The target was a thioredoxin from Cytophagia, and the binder was a nanobody, numbered here sequentially along its chain rather than by an antibody scheme. All structures and binding outcomes were computed, and none was tested by experiment.

Target sequence: MTPINTTPSTVLILFYQTVGIEQCAVFEQLKAQFSNQAKFIMVEVGHNPEVANSFEINTATLPTIVEINNGKETWRHMGAFETNDMIQHLAGFHGQDMMYA

Starting design: EVQLVESGGGLVQPGGSLRLSCTTSTSILDLFIMGWYRQAPGKQRELVASIFFFGFTIYADSMKGRFTISRDNARNTVFLEMNNLTTEDTAVYYCNAKEEVGGYIIESYWGQGTQVTVSS

In silico complex, binder last:
Amino acid sequence: MTPINTTPSTVLILFYQTVGIEQCAVFEQLKAQFSNQAKFIMVEVGHNPEVANSFEINTATLPTIVEINNGKETWRHMGAFETNDMIQHLAGFHGQDMMYA
Amino acid sequence: EVQLVESGGGLVQPGGSLRLSCTTSTSILDLFIMGWYRQAPGKQRELVASIFFFGFTIYADSMKGRFTISRDNARNTVFLEMNNLTTEDTAVYYCNAKEEVGGYIIESYWGQGTQVTVSS
């Protein structure tokens, strides 16, 4: 599943609305653990509606995480997310960095 | 601070074409998103097109098929090619860049604007 290429090309975008602060904190924890493997971007949909609309973000399913690999969307999660589930997703996607350059 | 310099505006007849350029003082790959907005007299500023640092593009629905955003990373320049122009495209066109810090989109930079006038 994880590509042999270890060059970071993954972007995770959290779309949220102003009142979703608990989920923002979870996203920040993931950023702290995986920042060398992906770029973590937070988009408040009220201030960036054109960005949210382009990713077809439904405000009824916020928060929403979108994963971009090499400029293409490869995964998304709609609704609240748990730290452990996200860690398993990210570790499986980006694991084995000690085995490759 | 990011500086944005627009060029390419002017007077054009209906059905004509123009190409706008926006050159930045920093690498465009260090900016989360760059784009073009426009403001016609008496109207609010609206998005025309944007391009993310990873190459993804977005267009307002009304510009679909007529306008193309592109970039030259080596020259730190973003372009807007406008085709089949109508008088409704008359506006001041602004270049915008959004800077990301610590994962948050926190800062917008604007150019001074370039006038596009579509008139017979």
């Amino acid at each position: 599943m994880t590509p042999i290429n270890t060059t970071p090309s993954t972007v995770l975008i959290l779309f949220y609305q102003t009142v979703g602060i608990e989920q923002c904190a979870v996203f920040e924890q993931l950023k702290a653990q995986f920042s060398n493997q992906a770029k973590f971007i937070m988009v408040e949909v009220g201030h960036n509606p054109e960005v949210a609309n382009s990713f077809e973000i439904n405000t009824a399913t916020l928060p929403t995480i979108v994963e971009i690999n090499n400029g293409k969307e490869t995964w998304r999660h709609m609704g609240a997310f748990e730290t452990n589930d996200m860690i398993q997703h990210l570790a499986g996607f980006h694991g084995q960095d000690m085995m490759y350059a | 601070e990011v500086q944005l310099v627009e060029s390419g505006g002017g007077l054009v007849q209906p059905g004509g074409s123009l190409r706008l350029s926006c050159t930045t003082s920093t690498s465009i790959l260090d900016l989360f998103i760059m784009g073009w907005y426009r403001q016609a007299p008496g109207k609010q500023r609206e998005l025309v097109a944007s391009i993310f640092f990873f190459g993804f593009t977005i267009y307002a629905d009304s510009m679909k098929g007529r306008f193309t955003i592109s970039r030259d990373n080596a020259r730190n320049t973003v372009f807007l090619e406008m085709n089949n122009l109508t008088t409704e495209d008359t506006a001041v066109y602004y270049c915008n860049a959004k800077e990301e810090v610590g994962g948050y989109i926190i800062e917008s930079y604007w150019g001074q604007g370039t006038q596009v006038t579509v008139s017979s």

The starting design met the target through all three of its variable loops. In CDR1, F32 lay against the target's I41. From CDR2, F53 and F54 covered the target's strand residues V11, I13, K39 and I68 and loop residue G71, while F52, F56 and I58 leaned on the target helix bearing V51, S54 and F55. In CDR3, E100 formed a salt bridge with the target's K39, and G102, G103 and Y104 hydrogen-bonded to the target's K31, M42 and E28, respectively. Each step modified the best design so far, the incumbent.

With F52W and E100R in place, the binder was predicted to fall far short of the starting design, and no reliable pose emerged. F52 had rested on the target's V51 and F55. Arginine at 100 would have turned the salt bridge with target K39 into a meeting of positive charges, a plausible cause, although the paired replacements could not be separated.

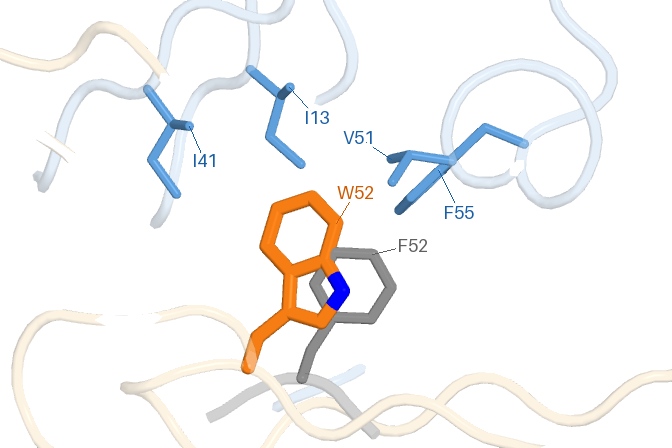
F52W is shown near the target's I13, I41, V51 and F55, with the old side chain gray, the new one orange and target residues blue. Each close-up shows one of several predicted models, with close polar atoms joined by dashes; only those that persist from model to model count as bonds in the text.

Against the incumbent, G103D likely lost on binding by a wide margin, leaving the pose uncertain. G103 had bonded backbone to backbone with the target's M42. So close an approach to a strand may have left little room for a charged side chain.

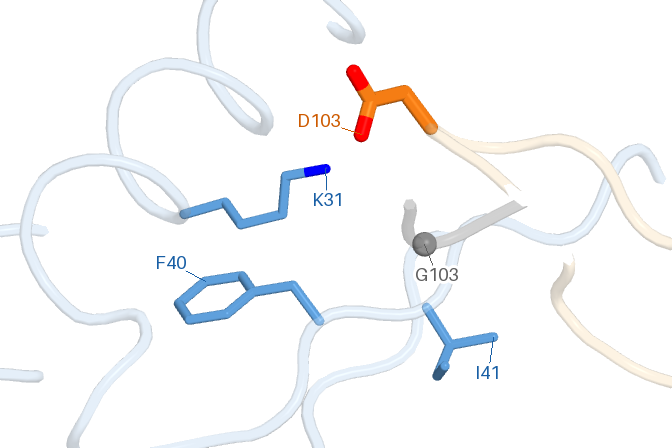
G103D is laid onto the earlier pose, beside the target's K31, F40 and I41.

The predicted consequence of I105V was strengthened binding. I105 in CDR3 had only grazed the target's M42, V43 and N48, whereas valine lay against V43 and made a backbone hydrogen bond with M42. The shorter side chain apparently let the loop settle closer to the strand. Binder F53 also gained the target's I41 as E100 lost it, and Y104 reached the target's Y16. This design became the incumbent.

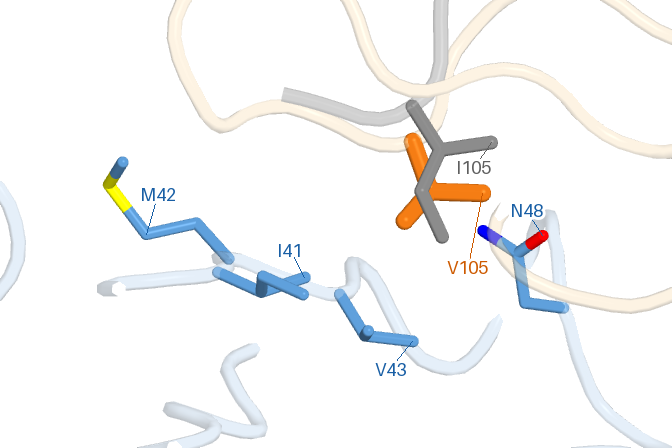
I105V is shown with the target's I41, M42, V43 and N48.

Together, F52W and F54V left the predicted affinity about where it was. Tryptophan kept the target's V51 and F55 and added I13, while valine exchanged I13 and I68 for V11 and K39. Binder F32 lost the target's I13, V43 and V51, so gains and losses may have cancelled. The incumbent stayed, but tryptophan's acceptance here cast further suspicion on E100R in the first step.

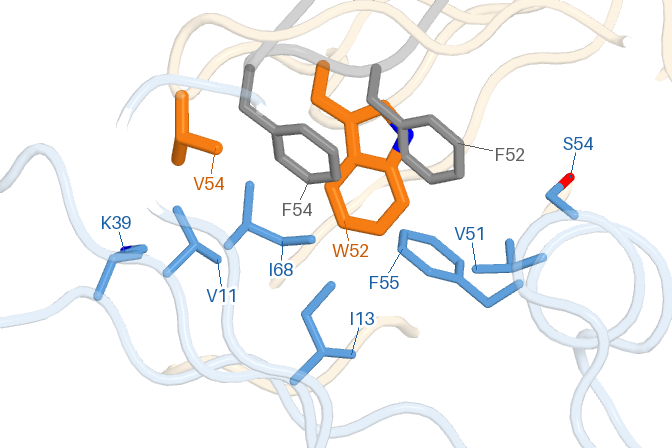
F52W and F54V are shown among the target's V11, I13, K39, V51, F55 and I68.

Introducing F54K sharply lowered the predicted affinity. Phenylalanine had covered the target's I13 and I68, but lysine merely brushed S9, presumably because its charge was ill suited to that nonpolar patch. The pose shifted, binder F32 and F52 lost the target's V51, and binder D61 came near the like-charged target E56.

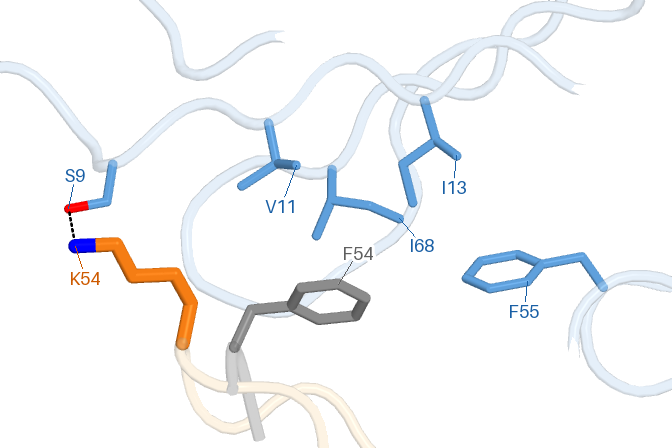
F54K is shown with the target's S9, V11, I13 and I68.

With I58N, the binder outperformed the incumbent in the prediction and took its place. Isoleucine had simply touched the target's S54. Asparagine kept that contact and added a hydrogen bond, and binder F52 now reached S54 too. An amide was probably the better partner for a serine hydroxyl.

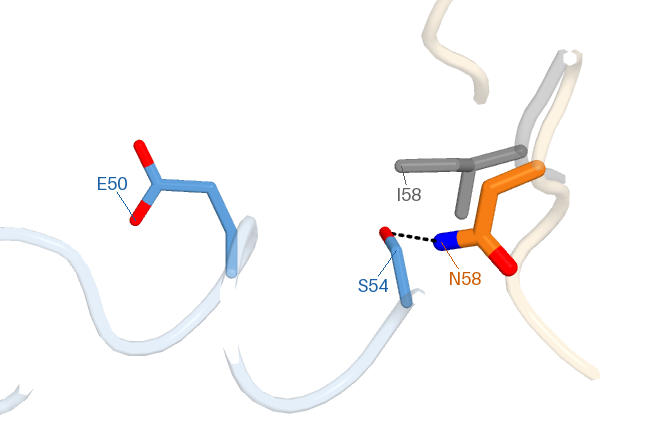
I58N is shown beside the target's E50 and S54.

M34V likely tied with the incumbent on binding and was not carried forward. Neither side chain at this CDR1 position made lasting contact with the target, consistent with the unchanged outcome.

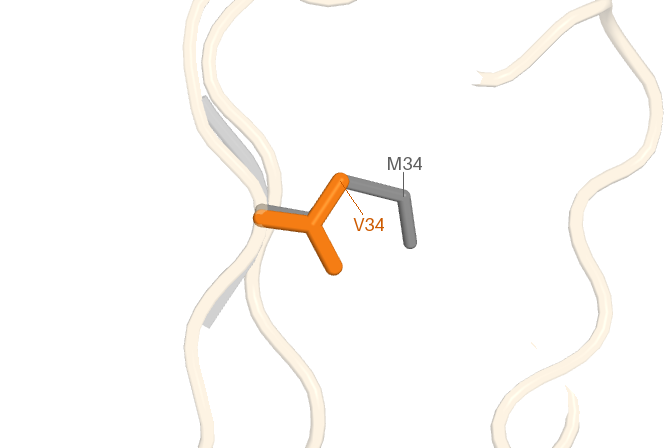
M34V is shown with no target residue close enough to draw.

E99K brought a severe weakening of predicted binding, with no dependable pose. E99 had made no stable contact with the target, so the contacts did not explain the loss. The charge reversal may have disturbed CDR3 itself.

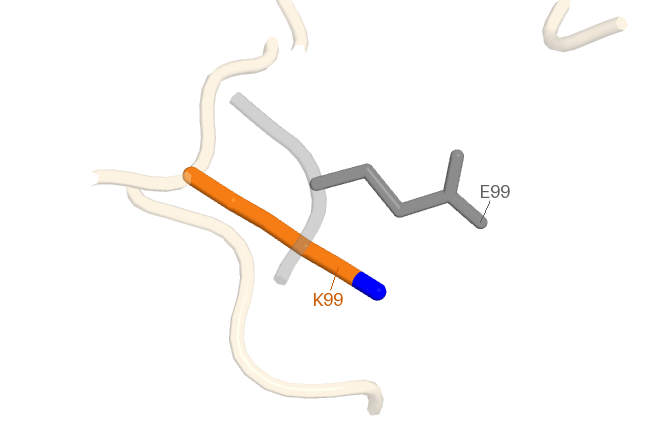
E99K is laid onto the earlier pose, with no target residue close enough to draw.

The combination of F52Q and K98D greatly decreased the computed affinity, and the binder could not be placed with confidence. F52 had lain across the target's V51, S54 and F55, and K98 had hydrogen-bonded to the target's N48. Losing the aromatic ring, reversing the charge, or both could have been responsible.

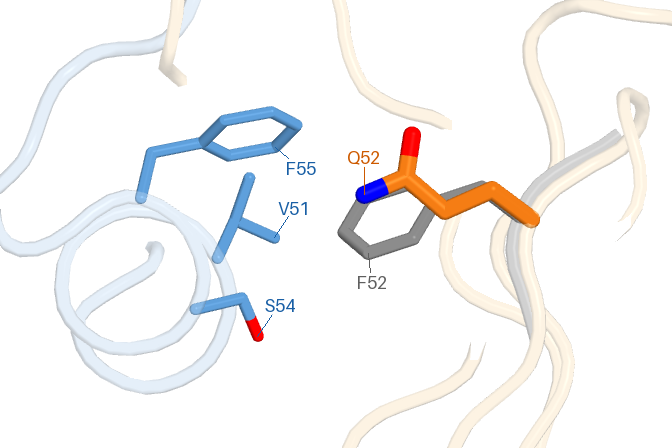
F52Q is laid onto the earlier pose, near the target's V51, S54 and F55.

Introducing S50D into CDR2 lowered the predicted affinity. Serine and aspartate alike only skimmed the target's S54, while binder F53 gave up the target's I41 and touched T7. A carboxylate beside the interface without a charged partner may have been costly, but the contacts offered no clear answer.

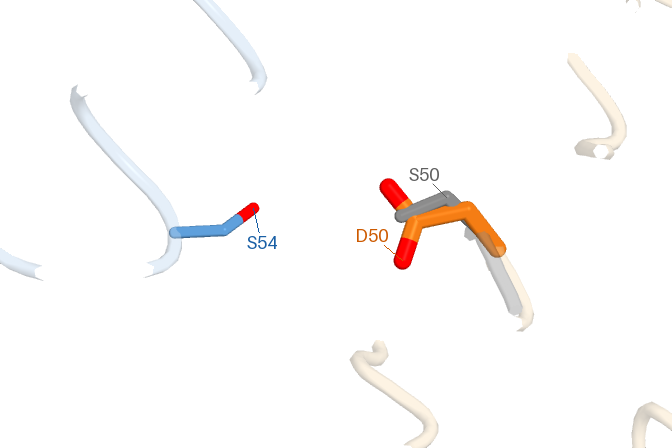
S50D is shown beside the target's S54.

With I33T and F52Y in place, the binder was predicted to underperform the incumbent badly, and its pose was unresolved. Both I33 and F52 had touched the target's V51. Each replacement brought a hydroxyl toward this nonpolar contact, a possible penalty that could not be assigned to either alone.

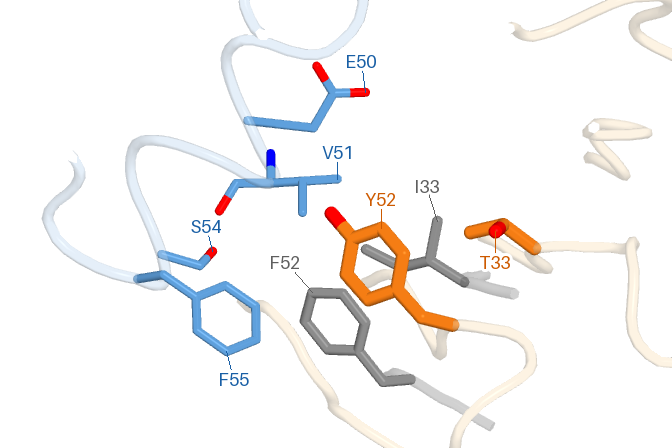
I33T and F52Y are shown near the target's E50, V51, S54 and F55.

Against the incumbent, F54R likely lost heavily on binding. Arginine abandoned the target's I13, F55, I68 and G71 to lie against T7 and hydrogen-bond to the backbone of P8. As with lysine, the pose moved and binder F32 and F52 lost the target's V51. The new bond apparently could not repay the loss of nonpolar contact.

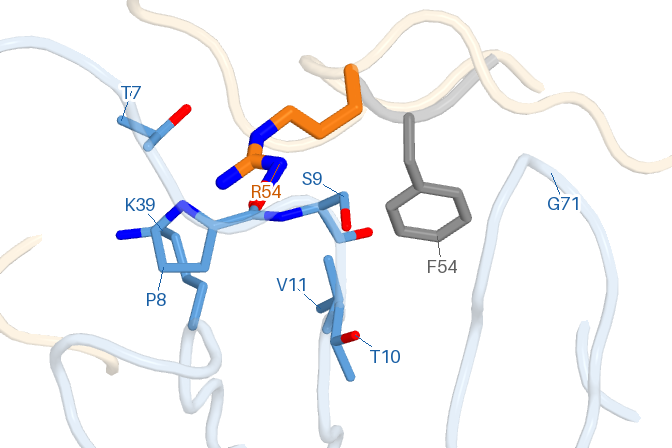
F54R is shown with the target's T7, P8, S9, V11 and G71.

The expected consequence of I33V with F56L was stronger binding, and both passed into a new incumbent. Valine eased away from the target's V51, while leucine preserved the contact with the target's F55. Binder K98 now reached V51, and Y104 lay against the target's E28. The smaller nonpolar side chains may have allowed a better overall fit, though neither could be credited alone.

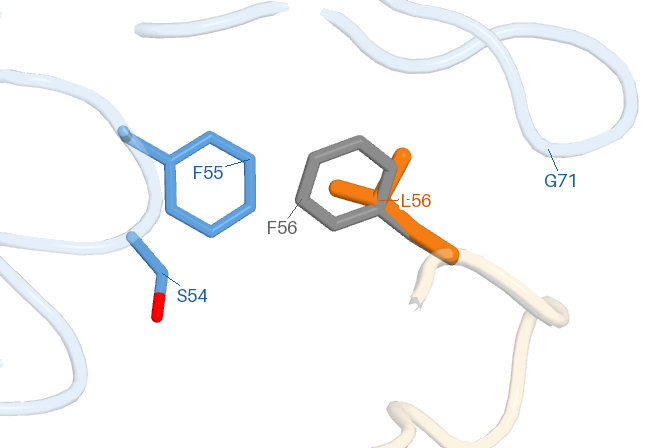
F56L is shown with the target's S54, F55 and G71.

The F54Y replacement decreased the predicted affinity, though less than lysine or arginine had. Tyrosine kept the target's I68 and G71 but lost V11, I13 and F55. Its hydroxyl probably kept the ring from seating fully in the nonpolar patch, and a new backbone bond from binder V105 to target N48 did not compensate.

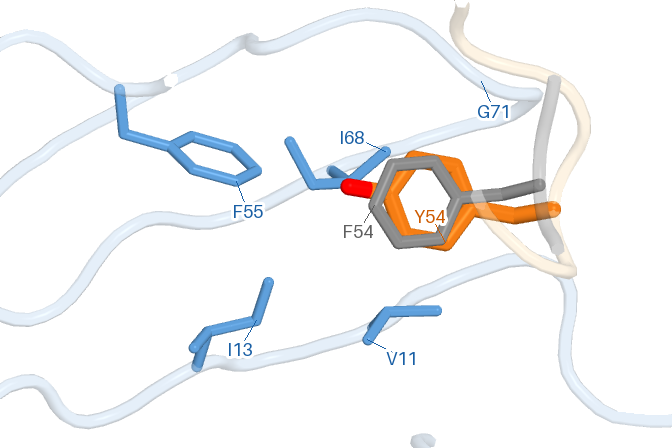
F54Y is shown among the target's V11, I13, F55, I68 and G71.

Introducing F53P lowered the computed affinity steeply and left no trustworthy pose. F53 had spanned the target's V11, K39 and I41. Proline offered much less surface and constrained the backbone, perhaps distorting CDR2 as well.

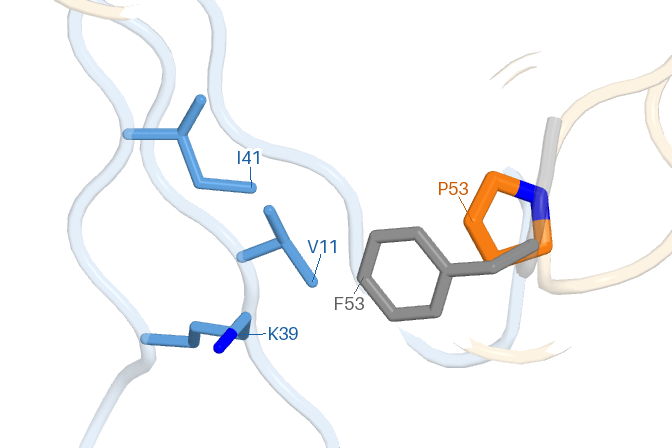
F53P is laid onto the earlier pose, near the target's V11, K39 and I41.

Carrying F32K and Y104F, the binder fell far below the incumbent in the prediction, without a settled pose. F32 had nestled among the target's I13, I41, V43 and V51, an unpromising place for a charge. Phenylalanine at 104 kept a ring but lacked the hydroxyl for the bond to target E28. Either could have contributed.

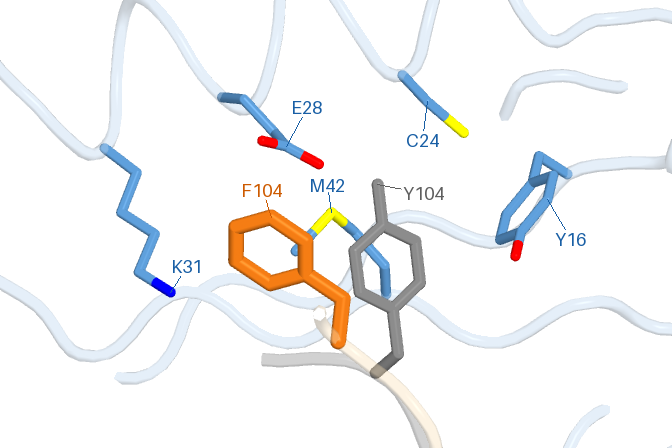
Y104F is laid onto the earlier pose, near the target's Y16, E28 and M42.

G102T likely lost to the incumbent on binding. The glycine backbone had hydrogen-bonded to the target's K31, whereas threonine made no persistent contact. The binder's E100 salt bridge to target K39 and K98 bond to target N48 also vanished, suggesting that the branched side chain reshaped CDR3.

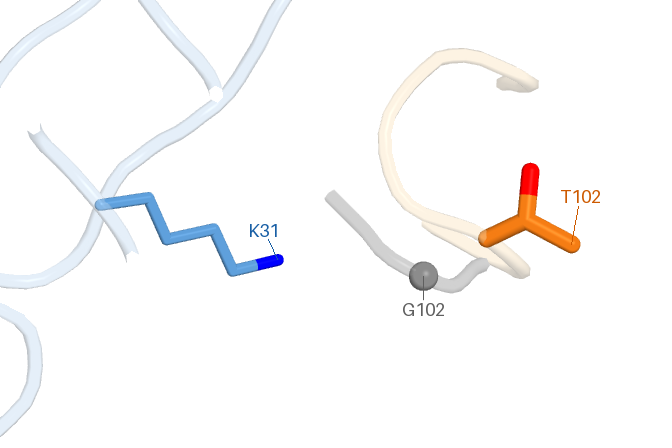
G102T is shown beside the target's K31.

The predicted consequence of F52G was greatly weakened binding, with no credible pose. Glycine removed the side chain that had covered the target's V51, S54 and F55, and it may also have loosened the loop. Made alone, this replacement indicated that position 52 needed bulk.

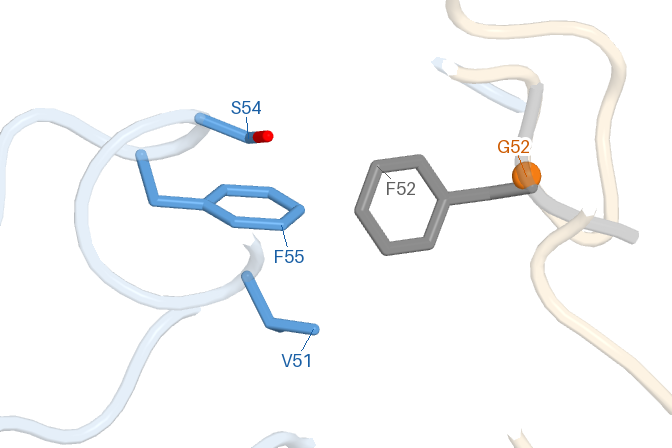
F52G is laid onto the earlier pose, near the target's V51, S54 and F55.

The best design therefore carried I33V, F56L, I58N and I105V. It was predicted to bind far better than the start, with a confidently modelled interface.

Final design: EVQLVESGGGLVQPGGSLRLSCTTSTSILDLFVMGWYRQAPGKQRELVASIFFFGLTNYADSMKGRFTISRDNARNTVFLEMNNLTTEDTAVYYCNAKEEVGGYVIESYWGQGTQVTVSS

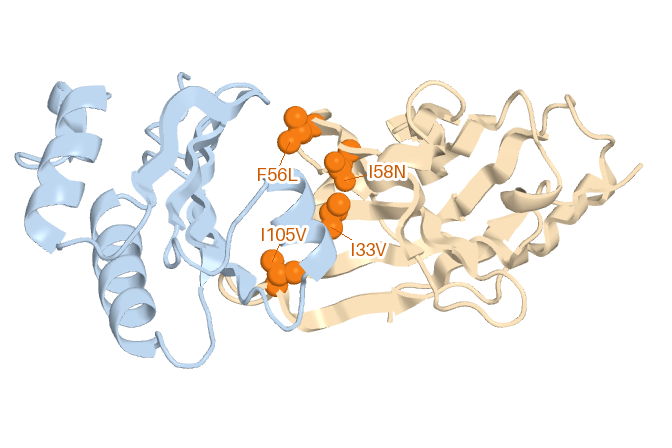
The final complex is shown with the target pale blue, the binder pale orange and the side chains that differ from the start as orange spheres.

For this target, the predictions favored large nonpolar side chains at binder positions 32, 52, 53 and 54, covering the target's V11, I13, I41, V43, V51, F55 and I68. Phenylalanine served at each, although tryptophan at 52 with valine at 54 was tolerated. Around that core, they favored asparagine at 58 facing the target's S54, and the smaller pairing of valine at 33 with leucine at 56.

In CDR3, the predictions favored glycines at 102 and 103 and valine at 105, which allowed backbone bonds to the target's K31 and M42. The binder's K98, E100 and Y104 supplied partners for the target's N48, K39 and E28, though none was tested alone. The replacements to avoid were positive charge or a hydroxyl at 54, glycine at 52, proline at 53, aspartate at 50, side chains on the CDR3 glycines, and charge reversals in that loop, even at position 99, which had no steady hold on the target.